Student: The target is the DUF3775 domain-containing protein from Gammaproteobacteria.
Target sequence: MLTTDVLNINPKLVCFIIDKAKEFQAKEGVTFDEEIPNSEYDYDIAQILADHPDDLTYAEVRHIIEELDDDQKVDLLALMYLGRGDFSDQDWSGAHKEARNNLAPDLTEYLFSKPTIAYYLEQGLEFLGYSCDE
Starting binder, a 63-residue minibinder: PPSEAEKEVRKKMRELYRRMRKAMRENKGLPREDLQEVLKGFFELEDKLWAELIEAREEQAAQ

Structure prediction before any mutation:
Amino acid sequence: MLTTDVLNINPKLVCFIIDKAKEFQAKEGVTFDEEIPNSEYDYDIAQILADHPDDLTYAEVRHIIEELDDDQKVDLLALMYLGRGDFSDQDWSGAHKEARNNLAPDLTEYLFSKPTIAYYLEQGLEFLGYSCDE
Amino acid sequence: PPSEAEKEVRKKMRELYRRMRKAMRENKGLPREDLQEVLKGFFELEDKLWAELIEAREEQAAQ
């Protein structure tokens, strides 16, 4: 079991980000699987933001992520790497090191450009022993 | 407004994400390690396209 106190970012805040990603990405419509959005929908964050310039969901998330310190931003990116499968689910140290080496100026758009970001973050938290169902 | 170079990269990214979601849905019953192996090539292409997107934006900003 991975250690449960490795995160500088509050896991509940990660859960909030996950919920906002689902809200932002799940427009009105029906999906076959709650975990993975319908494959018939094209996802392009730049187009979505151009079509919805006053989207408060994205603005709130961007503000939250921008206010994180570097250690917390690294944690968030590392959770994505871990959940996406770039590293073994036992290799938090590897995911964290890679995230520190690759932290980019616009972390929010990088993460939210991915239609599956909520799934990746949920999986990363699960591997570390956290769940957003609590 | 986005450059033509950015528009081309975004078109490829939309196509990539559509294909990736289809693969994820079709393989959702696999153990996590096996599913991640199926998706590995998509992740590599995604990171390449993201780098190309950033490059296109930087080139436009330099004009």
Nothing here was tested at the bench: the structures and every effect on binding come from a model's predictions. Take the starting binder as the template. If the R18H + Q36E variant were made, would it lose grip on the target?

Tutor: Yes, its grip is predicted to loosen, and by a lot. In the template, Arg18 on the binder's helix 1 forms a salt bridge with the target's Asp42, while Gln36 on helix 2 rests against the target's Arg84 and Gly85. With both mutations, the model can't place either new side chain reliably, so there are no new contacts to read. One likely factor is that histidine, mostly neutral at ordinary pH, is a weaker partner for Asp42 than arginine. The two changes come together, though, so neither can be blamed alone. The template is unchanged.

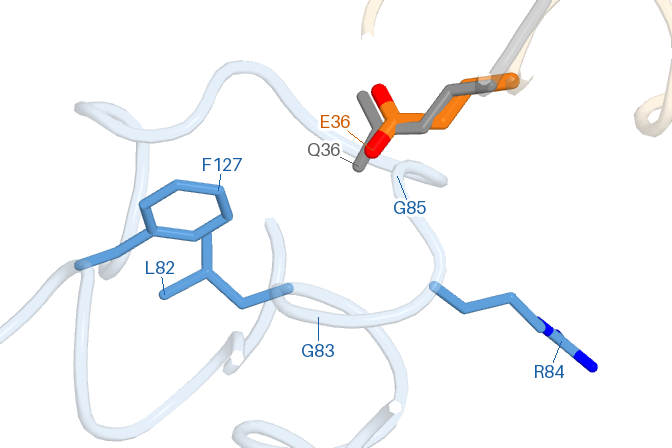
Close-up of Q36E, with the old side chain in gray, the new one in orange and the target's residues, including Arg84 and Gly85, in blue. Here and below, any dashes link polar atoms that lie close in one sampled model; the text counts only contacts that most of the models share.

Student: Position 36 again, with a different residue, plus a change near the start of helix 1. Tell me whether K7L + Q36H affects how the binder binds the target.

Tutor: It seems to: binding is predicted to improve, by a clear margin. Lys7 has no steady contact with the target, and neither does Leu7. At position 36, glutamine's packing on the target's Arg84 and Gly85 gives way to a histidine that still packs on Gly85 and also hydrogen-bonds to its backbone. That added bond may help, but the pair was not split, so Leu7 could contribute in a way the contacts don't show. Both mutations enter the template.

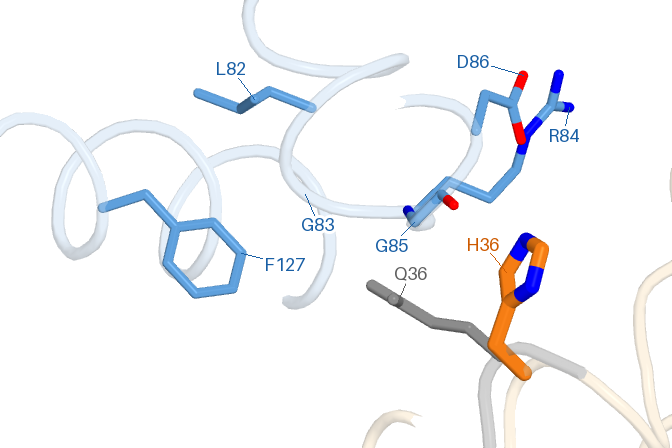
Close-up of Q36H beside the target's Arg84, Gly85 and Asp86.

Student: quick q: does R57N make the binder bind the target better?

Tutor: No, it's expected to bind much worse. Arg57 lies toward the end of helix 2, where it forms a salt bridge with Glu109 in a target helix. Asn57 has no steady contact there. Asparagine is shorter and uncharged, so it can't replace that ionic pairing, which probably explains much of the loss. The binder's Arg10 turns to Glu109 instead, but gives up its own salt bridge with the target's Asp44. The template keeps Arg57.

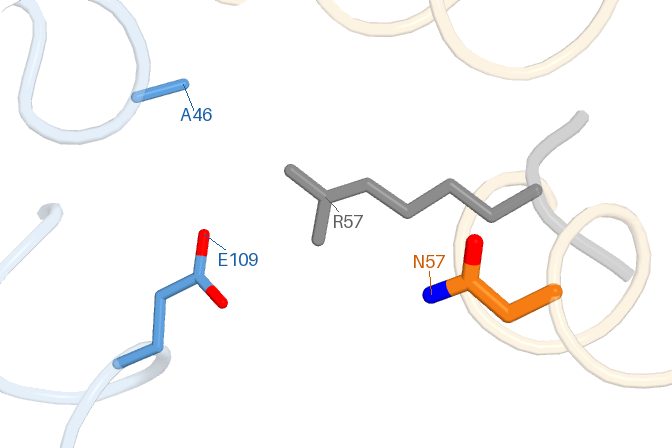
Close-up of R57N near the target's Glu109 and Ala46.

Student: Arg32 sits at the start of helix 2. Would the R32K variant be preferred over the template for engaging the target?

Tutor: No, the template is predicted to bind better, and the gap is plain. That is surprising from the contacts alone. Arg32 packs on the target's Phe127. Lys32 keeps that contact and adds more: hydrogen bonds to the backbone of the target's Leu82 and Phe87, and a salt bridge with its Asp89. The contacts don't explain the drop, which is a useful warning: a longer contact list need not mean a stronger predicted binder. Arg32 stays.

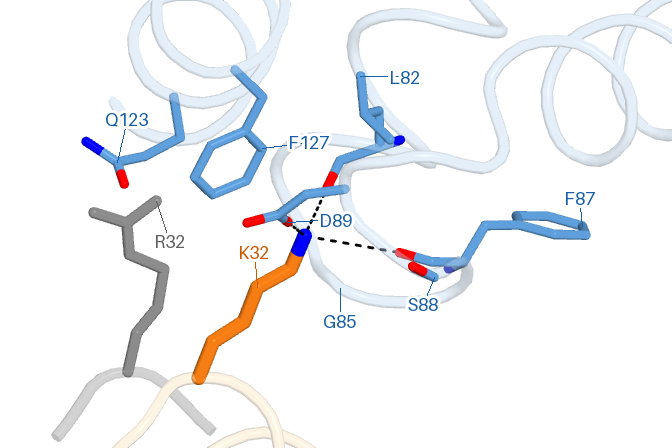
Close-up of R32K among the target's Leu82, Phe87, Asp89 and Phe127.

Student: Next is the middle of helix 1. If the M20E variant were made, would it lose grip on the target?

Tutor: No, its grip is predicted to tighten, plainly so. Met20 only grazes Tyr120, a residue in a target helix. Glu20 forms a hydrogen bond with that tyrosine. A likely reason is that glutamate's polar end can bond with the tyrosine's hydroxyl, which methionine does poorly. Nearby, the binder's Arg21 gains contacts with the target's Asn38, Ser39 and Pro115, while Glu46 loses its contacts with the target's Arg84 and some packing on Lys114. M20E joins the template.

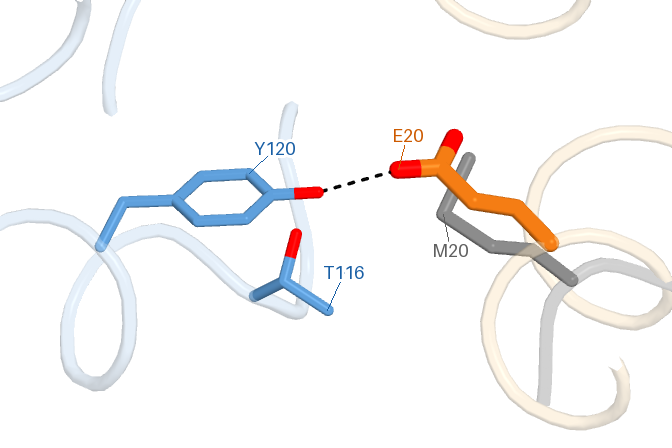
Close-up of M20E beside the target's Tyr120 and Thr116.

Student: Tell me whether R14P + R32N affects how the binder binds the target.

Tutor: It seems to: binding is predicted to weaken, clearly though not drastically. Arg14, on helix 1, packs along the target's loop residues Asp42, Tyr43 and Asp44 and forms a salt bridge with Asp44. Pro14 still touches the two aspartates but has no charge to pair with them. Proline also tends to disrupt a helix, a plausible second cost. Meanwhile Asn32 loses arginine's hydrogen bonds to the backbone of the target's Leu82 and Phe87 and only brushes Phe127. The result belongs to the pair, not to either mutation. The template stands.

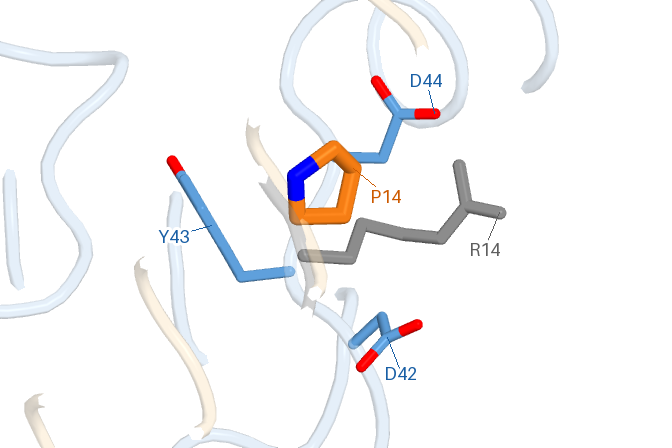
Close-up of R14P beside the target's Asp42, Tyr43 and Asp44.

Student: quick q: does D34A, on the binder's helix 2, make the binder bind the target better?

Tutor: Yes, predicted binding goes up by a clear margin, and the contacts don't say why. The binder's Asp34 has no steady contact with the target, and Ala34 has none either. The one recorded change elsewhere is a loss: the binder's Arg25 no longer forms a salt bridge with the target's Glu34. So this is an improvement from a position that doesn't touch the target, with its cause left open. D34A is carried forward.

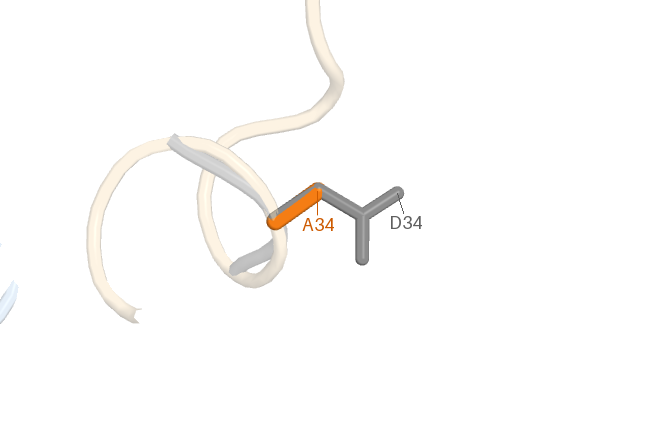
Close-up of D34A, with no target residue near enough to be drawn.

Student: Would the R10L variant be preferred over the template for engaging the target?

Tutor: No, the template is predicted to bind much better. Arg10, on helix 1, does several jobs: it forms a salt bridge with the target's Asp44, hydrogen-bonds to its Gln47 and packs on its Ala46. Leu10 merely skims the target's Ala46 and Leu49. Leucine is greasy and uncharged, so it can make neither the ionic nor the polar contact, and that probably costs a good deal. The binder's Arg21 also loses contacts with the target's Pro37, Asn38 and Ser39. Arg10 stays.

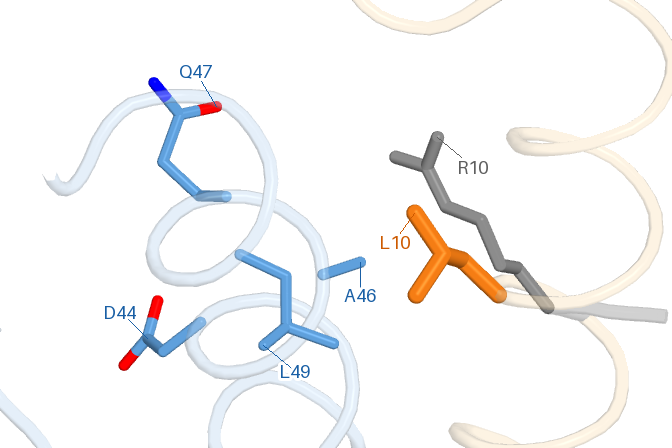
Close-up of R10L near the target's Asp44, Ala46 and Gln47.

Student: Lys28 is in the loop between the helices. If the K28M variant were made, would it lose grip on the target?

Tutor: No, its grip is predicted to stay about the same. Lys28 forms a salt bridge with the target's Glu34, and Met28 packs on the target's Ile36 instead. Swapping an ionic contact for a hydrophobic one may roughly balance out here. The binder's Arg14 also gains a salt bridge with the target's Asp42, while Arg21 loses its packing on Thr116. With no predicted gain, the template keeps Lys28.

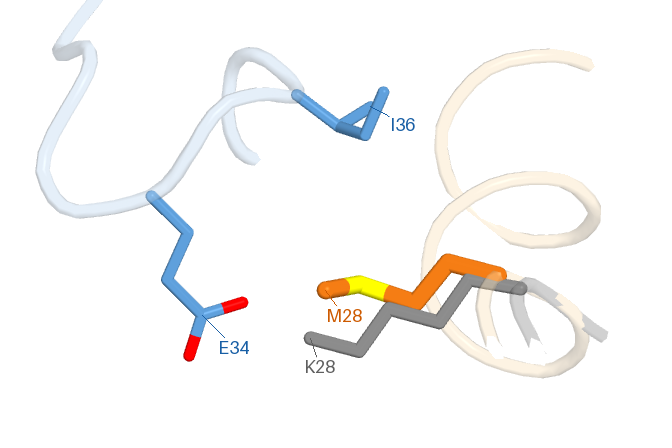
Close-up of K28M between the target's Glu34 and Ile36.

Student: Back to position 32, this time alone. Tell me whether R32A affects how the binder binds the target.

Tutor: It doesn't appear to: predicted binding is about level with the template. Yet Arg32 hydrogen-bonds to the backbone of the target's Leu82 and Phe87 and packs on its Asp89 and Phe127, and Ala32 has no steady contact at all. The likely inference is that those arginine contacts add little overall. Lysine at this position did worse despite touching more, so contact count is a poor guide here. Arg32 remains in the template.

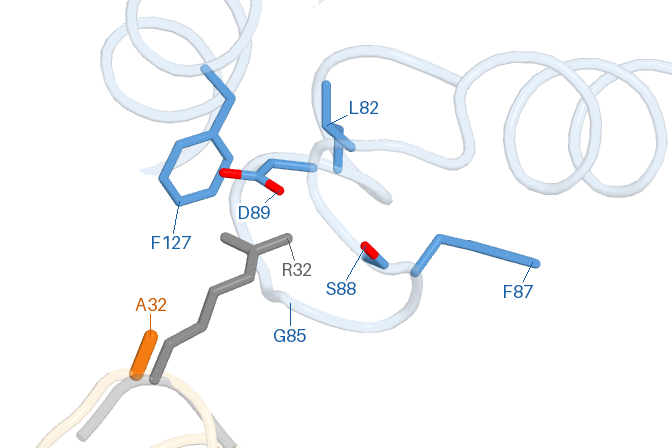
Close-up of R32A near the target's Leu82, Phe87, Asp89 and Phe127.

Student: quick q: does R10H + F43S make the binder bind the target better?

Tutor: No, it's predicted to bind much worse. His10 has no steady contact, so arginine's links to the target's Asp44, Ala46 and Gln47 all go. On helix 2, Phe43 packs on the target's Arg84 and Tyr120, and Ser43 reaches only Arg84. Serine is small and polar, so it probably can't fill the space of an aromatic ring. The binder also shifts its pose, which makes contact-by-contact comparison less certain, and the two mutations can't be separated. The template is unchanged.

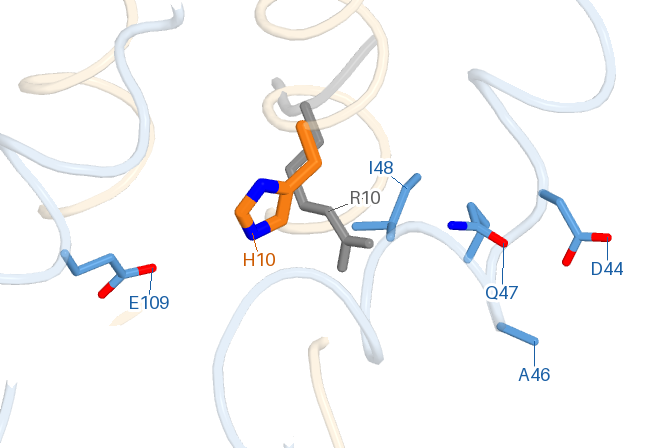
Close-up of R10H near the target's Asp44, Ala46 and Gln47.

Student: Would the R18L + R21I variant, both on helix 1, be preferred over the template for engaging the target?

Tutor: No, the template is predicted to bind far better. Arg18 now packs on the target's Ser39, and Leu18 hardly reaches it. Arg21 has the larger role: it packs on the target's Pro37, Ser39, Tyr41, Pro115 and Thr116, and hydrogen-bonds to the backbone of Asn38 and Tyr41. Ile21 keeps only Pro115. Isoleucine is shorter and can't make those hydrogen bonds, a probable part of the loss, though the variant doesn't isolate it. Both arginines stay.

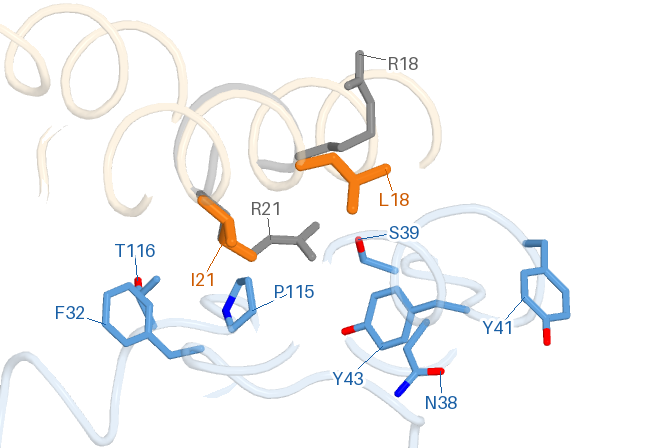
Close-up of R18L and R21I near the target's Ser39, Tyr41, Pro115 and Thr116.

Student: Asparagine at 57 removed the charge. If the R57K variant, which keeps it, were made, would it lose grip on the target?

Tutor: Yes, its grip is predicted to loosen, and badly. Lys57 still forms the salt bridge with the target's Glu109, so losing that contact can't be the reason. Elsewhere, the binder's Arg10 picks up Glu109 but loses its packing on the target's Asp44, and Tyr17 loses its hydrogen bond to Ser113. Those shifts may contribute, but the contacts don't settle it. With asparagine also much weaker, the predictions favor arginine itself here, not just any positive charge.

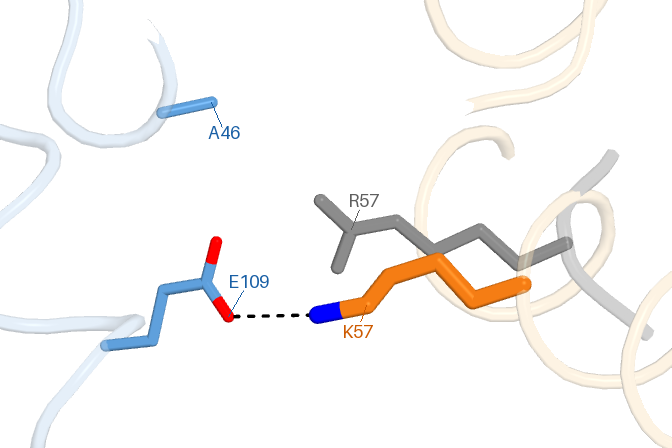
Close-up of R57K near the target's Glu109 and Ala46.

Student: Tell me whether R10Y affects how the binder binds the target.

Tutor: It seems to: binding is predicted to weaken, plainly, though less severely than with leucine. Tyr10 packs on the target's Ile45 and Ala46 and hydrogen-bonds to its Glu109, so it is far from idle. What it lacks is a positive charge for the target's Asp44, and that is the likeliest shortfall. Arg10 stays in the template.

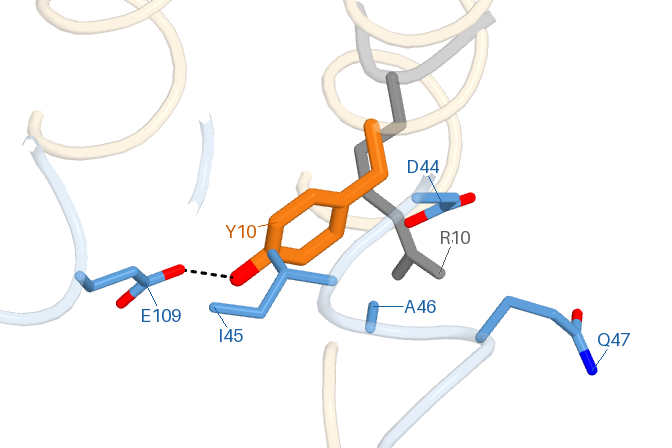
Close-up of R10Y near the target's Asp44, Ala46 and Glu109.

Student: quick q: does R21N + W50L make the binder bind the target better?

Tutor: No, it's predicted to bind much worse. Arg21 has the broad set of contacts described earlier, and Trp50, on helix 2, packs on the target's Glu109 and Tyr110. Neither Asn21 nor Leu50 is placed reliably, so their new contacts can't be read. Both replacements are smaller, and lost reach and surface is a reasonable guess at the cause, but the blame can't be divided. The template holds.

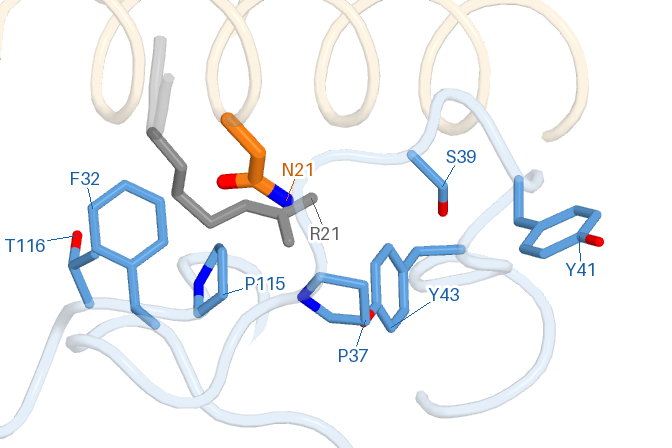
Close-up of R21N near the target's Pro37, Ser39, Tyr41 and Pro115.

Student: Would the F43Q variant be preferred over the template for engaging the target?

Tutor: No, the template is predicted to bind far better. Gln43 still packs on the target's Arg84 and even hydrogen-bonds to its backbone, and the binder's Glu46 and Asp47 gain salt bridges. But the packing on the target's Tyr120 is gone. Glutamine has no aromatic ring, and losing that ring probably outweighs the polar gains. Here the mutation stands alone, so the loss does trace to position 43.

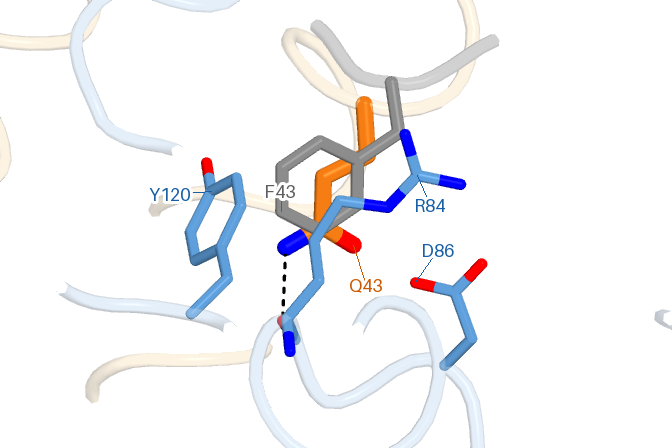
Close-up of F43Q near the target's Arg84 and Tyr120.

Student: Which design does that leave as the best?

Tutor: The template as it now stands: the start plus K7L + M20E + D34A + Q36H. It is predicted to bind far better than the starting binder.
Final binder: PPSEAELEVRKKMRELYRRERKAMRENKGLPREALHEVLKGFFELEDKLWAELIEAREEQAAQ

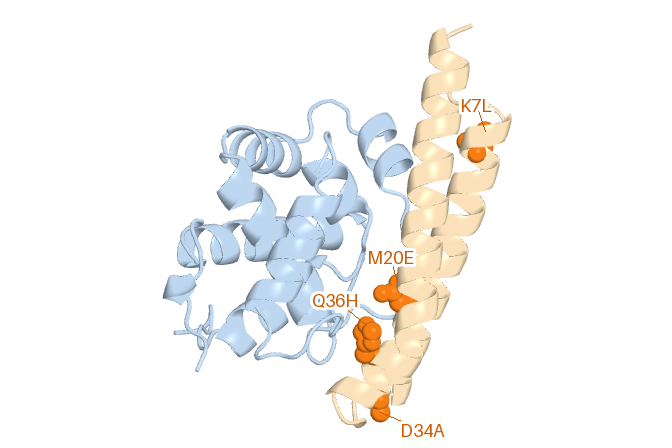
The whole final complex, with the target in pale blue, the binder in pale orange and the side chains that differ from the start as orange spheres.

Student: So what does this target want from a binder?

Tutor: The predictions favor long, positively charged side chains on helix 1, facing the target's acidic loop. Arg10 is the best supported: leucine and tyrosine each weaken binding there on their own. Arg14 and Arg21 look important too, but were only changed alongside other residues, as was Arg18. Position 20 favors a polar partner for the target's Tyr120, and glutamate serves.

On helix 2, keep an aromatic at 43, since glutamine alone is costly, and keep arginine at 57, since even lysine falls well short. Trp50 probably matters, but was never tested alone. Histidine at 36 looks favorable, with the doubt that it arrived together with K7L.

Some positions are more forgiving. Lys28 can become methionine and Arg32 can become alanine with little predicted change, though lysine at 32 does hurt. What to avoid is trimming the key arginines or the aromatic at 43, and judging a mutation by its contact count: D34A helps without touching the target, and R32K hurts while touching more of it.